# Stepwise mutation of an antibody Fv against UPF0125 protein JaAD80_08780

The target was the Burkholderiales UPF0125 protein JaAD80_08780, or possibly one domain of it: MAEANTPRIQVQVCHALPDSSFLRALTVPAGTTIGQAVEQSGLLQEIPGIDLAVNVVGIYGKKKPLDTVLREYDRIEVYRPLQADPKEARRRRASGKPAKA

The starting antibody Fv had these sequences: VH: EVQLVQSGAEVKKPGASVKVSCKASGYTFSNALMHWVRQAPGQGLEWIGGIMPVDGGTFYRRKFQGRVTMTADTSTSTVYMELSSLRSEDTAVYYCARTSPRWPTYIAYWGQGTLVTVSS VL: DVQVTQSPSSLSASVGDRVTITCRSSQSSPNEYILQLASWYLHKPGKAPQLLIYENSRRASGVPDRFSGSGSGTDFTLTISSLQPEDFATYYCQQFLYSTYTFGQGTKVEIK

Predicted structure:
Amino acid sequence: MAEANTPRIQVQVCHALPDSSFLRALTVPAGTTIGQAVEQSGLLQEIPGIDLAVNVVGIYGKKKPLDTVLREYDRIEVYRPLQADPKEARRRRASGKPAKA
Amino acid sequence: EVQLVQSGAEVKKPGASVKVSCKASGYTFSNALMHWVRQAPGQGLEWIGGIMPVDGGTFYRRKFQGRVTMTADTSTSTVYMELSSLRSEDTAVYYCARTSPRWPTYIAYWGQGTLVTVSS
Amino acid sequence: DVQVTQSPSSLSASVGDRVTITCRSSQSSPNEYILQLASWYLHKPGKAPQLLIYENSRRASGVPDRFSGSGSGTDFTLTISSLQPEDFATYYCQQFLYSTYTFGQGTKVEIK
């Protein structure tokens, strides 16, 4: 197949970490999806704890499915999973319990 | 118009820390990667690291890992760089700088620079 | 760590000369997907650096067309087609690869 004739677009993949973040600029064929670009970025190899079945992805702060077709200059954001702080969860349960009469 | 305004010159002794501020205006602060770059006397430009203000994600050059901390305050549109355990070699002009809003691979805008002098 | 080396480190030229500065990285992108990009800056003492070229060959807004960039992979070139008096300055290459911004050591362009 002549994939070499497909125009290429520039996109980015990022993933924030507390003391180091992942940022990659990529050139990919037009028609590439978020999932494909994340795989091609090396993110999954560098940060093995990321699982695209679990981690939410988005573009410029908006959640998107993995099969979203990319546009030029899209920044793909792979978000950290939300984790409840044990102290915060305890506070919420204590304060958020209905006045269970 | 994009403006990056940095805090004033500092004089420090070896072993101290310095914290330089950079107040941004003229754009949507949260989405642009902010950098710190320095130039020691007679030397070239040296990238220290950067921060994405929206989530606080940082990128530090390995040389500075462990001595540099970058933070952002979105409520005041200000980024900060703190460099600890100062040595005379850290004497330099420190620039804050911002990438293009859409594409973070190059530095488009620069602050006026802050001279930090480390001497006993 | 990635190292970026500019050539020459300095040069002397006259107004009207063509000037060529090269920029080489010690590392290359591992595959066809991960981009390695260069930008070029002009720097004069007492002033902030000024972006000239980004994404290898694109001129920044307001930069005269005598400045051009070319190259790919690890090797990039800045050309000034006809040097003007305001162009005597130090020029820096900066390459972006992975999450790292790496400056070359600079090229000082001096009046002959």

All structures and binding effects described here were computed, not measured.

## L:Y33S

The first step replaced L:Y33 in CDR-L1 with serine (H: and L: mark the sequentially numbered heavy and light chains, and target residues have no prefix). The tyrosine lay against Q40 of a target helix, and its backbone hydrogen-bonded to that of T27. The variant was a poorer predicted binder, so the starting design remained the incumbent, or best so far. No reliable pose emerged, suggesting that serine was too small to support the loop.

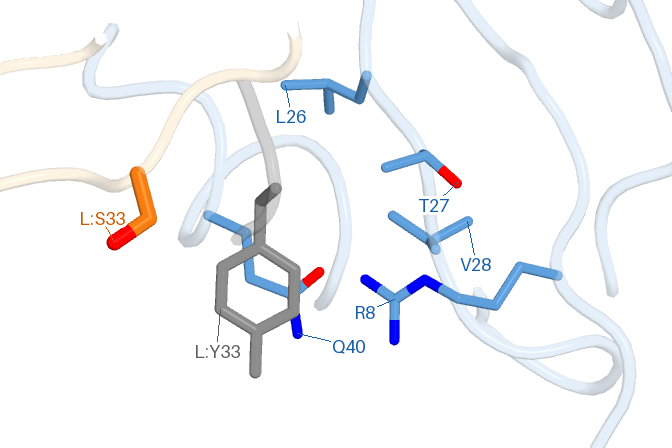
L:Y33S laid onto the earlier pose near T27 and Q40, with the old side chain gray, the new one orange and target residues blue. Throughout, dashed lines are the polar contacts of just the one model drawn; the text follows the consensus of the predictions, so the two can differ.

## L:Y33F

Phenylalanine at the same position removed only the hydroxyl from the side chain touching Q40. Predicted binding was about the same, and the incumbent stayed. The Q40 and T27 contacts survived, although L:E32 lost its salt bridge to R8. The hydroxyl therefore appeared dispensable.

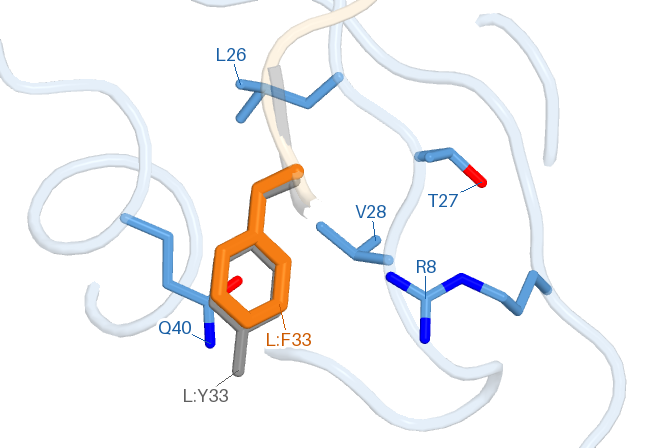
L:Y33F beside T27, V28 and Q40.

## L:E32R

This mutation reversed the charge of L:E32, which held the strand residue R8 through a salt bridge and a backbone hydrogen bond. The variant came out far behind in the prediction and was discarded. It could not be placed on the target with confidence, plausibly because the two arginines repelled each other.

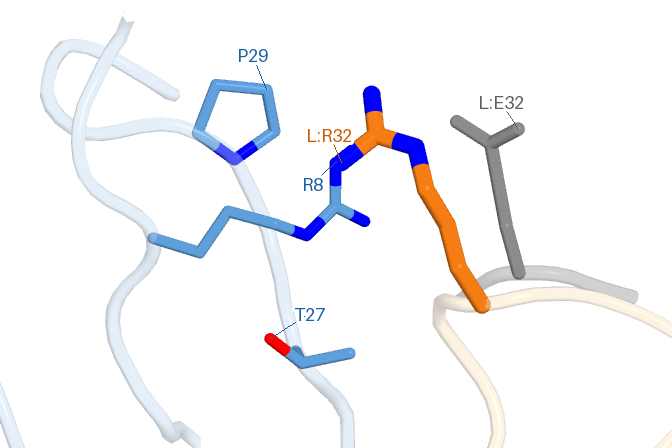
L:E32R laid onto the earlier pose near R8, T27 and P29.

## L:S99N

In CDR-L3, L:S99, which hydrogen-bonded to the backbone of L23, became asparagine. The variant was predicted to bind better and became the incumbent. The asparagine rested against L23, L:F96 moved its contact from L23 to A25, and L:I34 reached R24, while H:P104 left L23 and H:T58 lost a bond to S21. The longer polar side chain may have fitted this strand better, although the rearrangement obscured the cause.

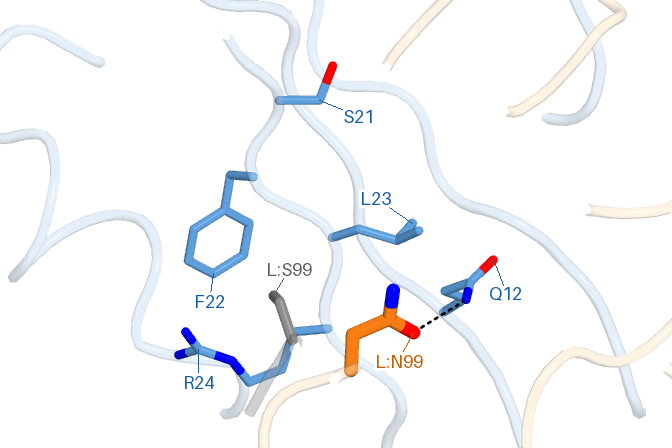
L:S99N with Q12 and the segment from S21 to R24.

## L:Y98R

The neighbouring L:Y98, whose side chain lay against R24, was changed to arginine. Predicted binding was much weaker, and the mutation was dropped. The Fv took a different pose, with L:R98 touching G61 and pairing with the backbone of target Y60. Aromatic rings associate favorably with arginine, so the mutation probably replaced a good partner for R24 with a repulsive one.

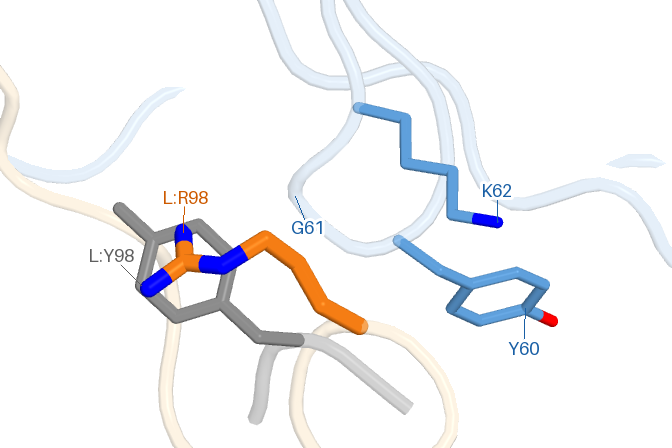
L:Y98R near target Y60, G61 and K62, with the old binder laid onto the new pose.

## L:N99I

Isoleucine next replaced L:N99, which contacted L23. This design was expected to be a far weaker binder, so asparagine was retained. Isoleucine still touched L23, and H:T58 regained a hydrogen bond to S21, leaving the loss unexplained by contacts. Since both serine and asparagine did better, the position may prefer polarity or tolerate branching near the backbone poorly.

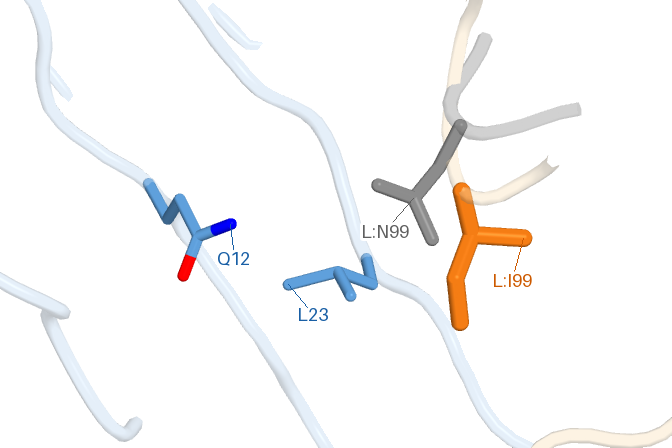
L:N99I beside Q12 and L23.

## L:Y33I

This step returned to L:Y33, the partner of T27 and Q40, and introduced isoleucine. The variant was predicted to bind worse and was set aside. It docked differently, with the isoleucine among A16, L17, P18 and R80. Taken with serine and phenylalanine, this suggested that the original site needed an aromatic ring and that hydrophobicity alone was insufficient.

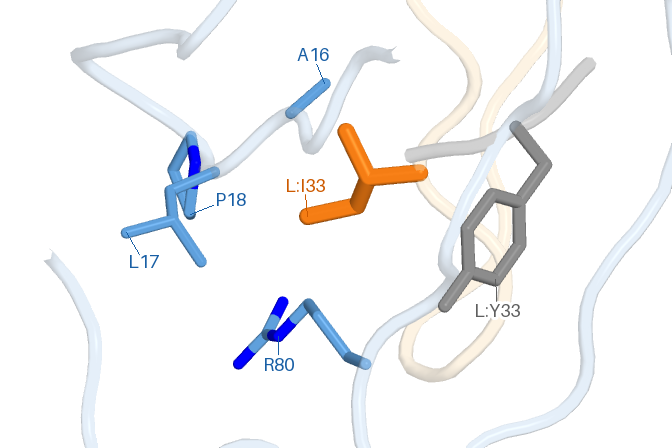
L:Y33I near A16, L17, P18 and R80, with the old binder laid onto the new pose.

## H:D55L

H:D55 in CDR-H2, which had no consistent contact with the target, was mutated to leucine. The variant came out ahead in the prediction, giving an incumbent with H:D55L + L:S99N. Leucine contacted E77, H:M52 reached A16, and H:N31 formed a backbone hydrogen bond to R75. Removing a negative charge near E77 probably allowed the heavy chain to settle closer.

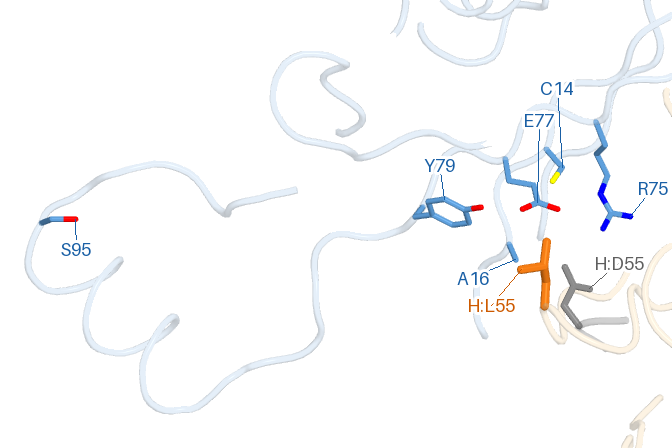
H:D55L with A16, R75, E77 and Y79.

## L:L35I

L:L35 in CDR-L1 nestled among Q10, A25, L26 and T27 and paired with the backbone of A25. Replacing it with isoleucine left predicted binding essentially unchanged, and leucine was kept. All of these contacts persisted, so the strand surface seemed to accept either isomer.

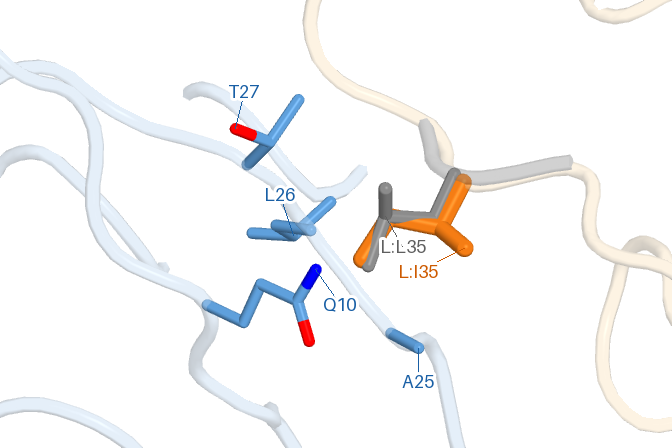
L:L35I against Q10, A25, L26 and T27.

## L:L35F

The same leucine, seated on the strands around A25, was then changed to phenylalanine. The result was a much poorer predicted binder and was not retained. The ring touched the same residues, but the backbone bond to A25 disappeared, as did the L:E32 backbone bond to R8 and the H:M52 contact with A16. Its bulk probably lifted CDR-L1 away from the strand.

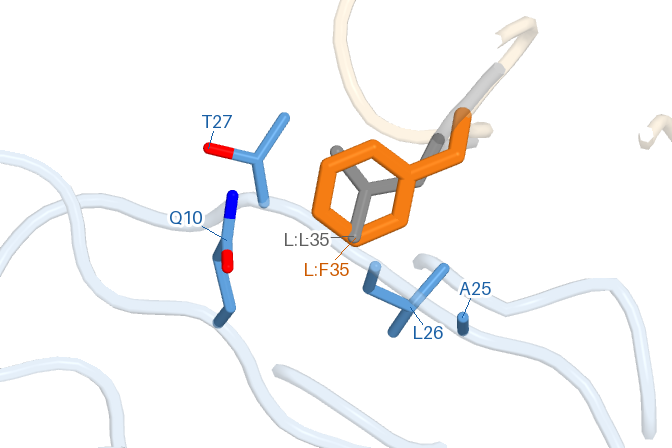
L:L35F against Q10, A25, L26 and T27.

## H:F59R

Arginine replaced H:F59, a CDR-H2 residue covering S21 and L23. Predicted binding was weaker, and the incumbent stood. The arginine only grazed S21, and L:F96 lost A25. Contacts gained by H:T58 and H:P104 apparently did not make up for removing a nonpolar ring from L23.

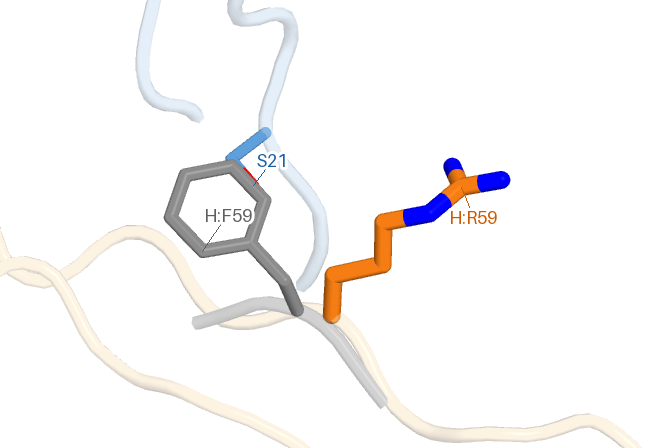
H:F59R near S21, with the old binder laid onto the new pose.

## L:I34Y

L:I34 in CDR-L1, which touched R24, became tyrosine. The variant came out level in the prediction and was not adopted. Tyrosine contacted R24, L26 and S41 and hydrogen-bonded to R24 and the S41 backbone, while the heavy chain also gained contacts. The cost of stripping water from the polar groups may have offset the new bonds.

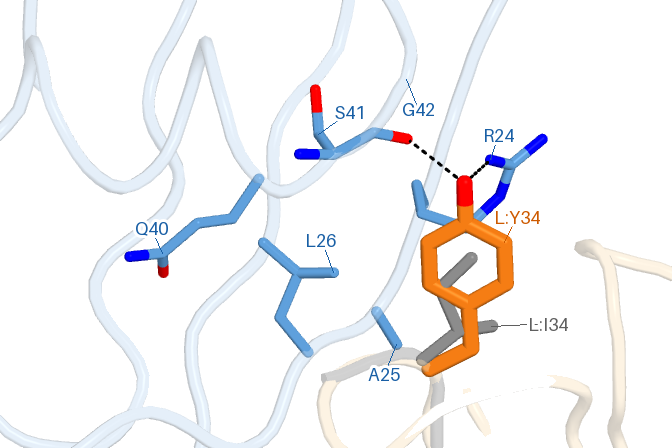
L:I34Y with R24, L26 and S41.

## H:G57L

Leucine was introduced at H:G57 in CDR-H2, where glycine made only glancing contact with A16, L17 and S21. This variant was expected to be a stronger binder, and H:G57L joined the incumbent. Leucine packed against the loop residues A16 and S21, and H:T58 paired with the S21 backbone. H:M52 moved from C14 and A16 to L23 and R75, while H:N31 lost its bond to R75. The added side chain probably filled space that glycine had left empty.

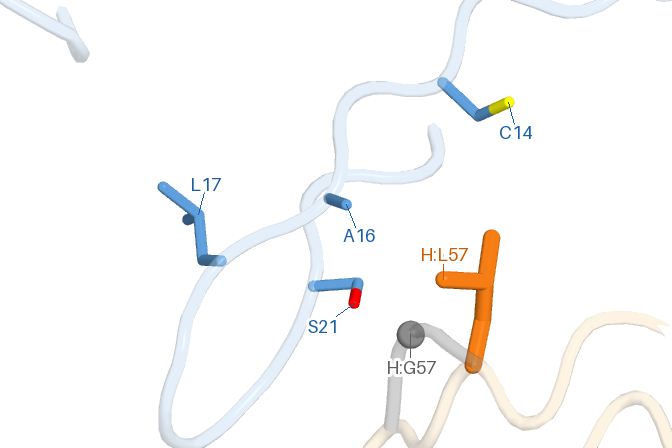
H:G57L with C14, A16, L17 and S21.

## L:I34M

L:I34, now touching both R24 and S41, was changed to methionine. The variant was predicted to bind about as well, so isoleucine stayed. Methionine kept only R24, while H:L57 gained C14 and H15. With three different side chains performing alike, this position appeared permissive.

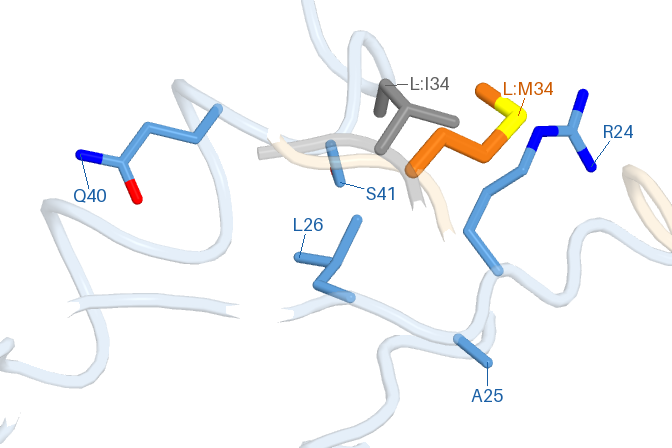
L:I34M near R24, L26 and S41.

## L:Y101W

Tryptophan replaced L:Y101, a CDR-L3 residue with no lasting target contact. Predicted binding was similar, and the incumbent was unchanged. The larger ring reached L23 and L:E55 hydrogen-bonded to Y73, but H:M52 and L:N99 lost L23 and H:R102 lost Y73. The mutation seemed merely to exchange the partners of those target residues.

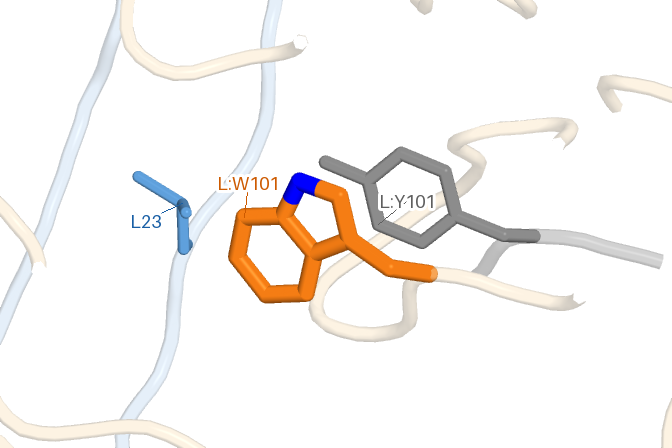
L:Y101W beside L23.

## L:E32W

L:E32, still joined to R8 by a salt bridge and a backbone hydrogen bond, was mutated to tryptophan. The variant was predicted to bind far worse and was rejected. The ring leaned on R8 but made neither bond, the pose shifted, and H:T58 lost its backbone pairing with S21. A bulky neutral residue apparently could not hold the loop in register.

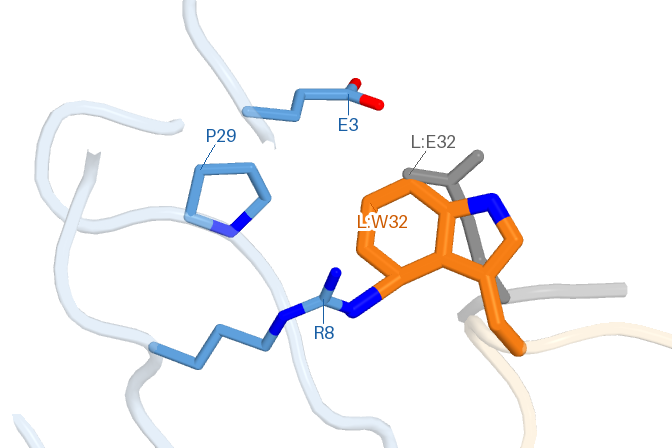
L:E32W with E3, R8 and P29.

## L:E32D

Aspartate at L:E32 shortened the acidic partner of R8 by one methylene group. The variant was a comparable predicted binder, and glutamate was kept. The backbone hydrogen bond remained without the salt bridge. Across the substitutions here, that bond and a compatible size and charge seemed more important than the salt bridge itself.

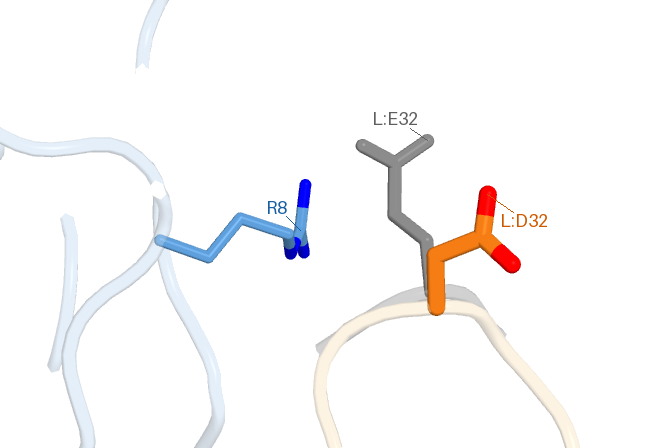
L:E32D beside R8.

## H:W103F

H:W103 in CDR-H3, which hydrogen-bonded to Q10 and lay across Q10, V11, Q12 and Y73, became phenylalanine. The prediction placed the two designs about level, and tryptophan stayed. Phenylalanine lost the hydrogen bond but preserved the packing and added A25, suggesting that the aromatic face was the useful feature.

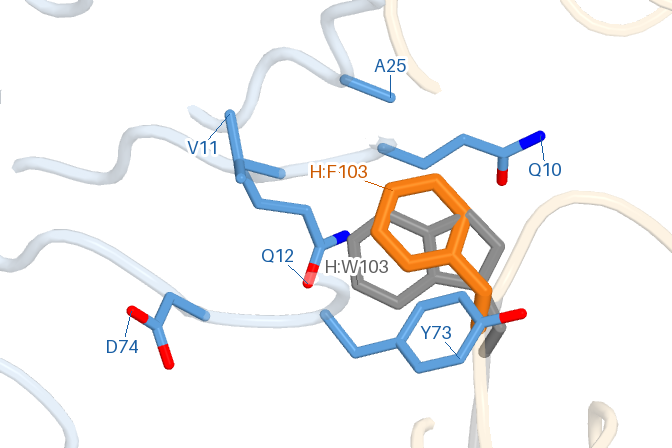
H:W103F with Q10, V11, Q12, A25 and Y73.

## H:D55L + H:G57L + L:S99N

The best design of the series carried these three mutations. It was predicted to bind far better than the starting Fv, and its interface was modelled with confidence.

Its sequences were: VH: EVQLVQSGAEVKKPGASVKVSCKASGYTFSNALMHWVRQAPGQGLEWIGGIMPVLGLTFYRRKFQGRVTMTADTSTSTVYMELSSLRSEDTAVYYCARTSPRWPTYIAYWGQGTLVTVSS VL: DVQVTQSPSSLSASVGDRVTITCRSSQSSPNEYILQLASWYLHKPGKAPQLLIYENSRRASGVPDRFSGSGSGTDFTLTISSLQPEDFATYYCQQFLYNTYTFGQGTKVEIK

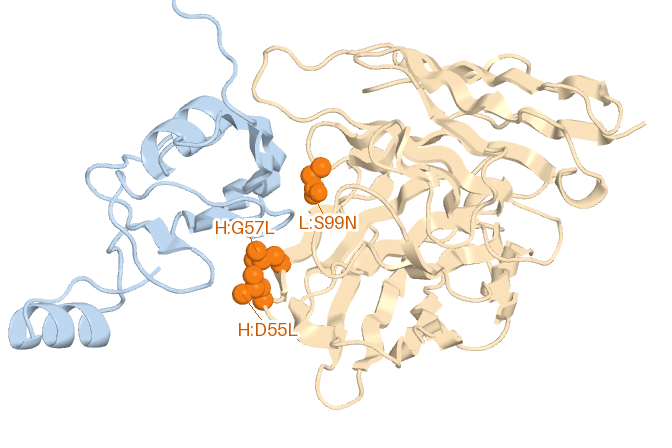
The final complex, with the target pale blue, the binder pale orange and the side chains that differ from the start as orange spheres.

The predictions favored a binder whose CDR-L1 paired with the target backbone at A25 and T27. That arrangement did best with an acidic residue at L:32 facing R8, an aromatic ring at L:33 against Q40, and leucine or isoleucine at L:35. In CDR-L3, they favored tyrosine at L:98 against R24 and a small polar residue, preferably asparagine, at L:99 beside L23. L:34 and L:101 tolerated the alternatives tried.

On the heavy chain, the predictions favored leucine over aspartate at H:55, leucine over glycine at H:57 against A16 and S21, and phenylalanine at H:59 over L23. Either tryptophan or phenylalanine served at H:103. They disfavored arginine at L:32, L:98 or H:59, large rings at L:32 or L:35, loss of the ring at L:33, and isoleucine at L:99. Extra contacts alone did not ensure stronger predicted binding.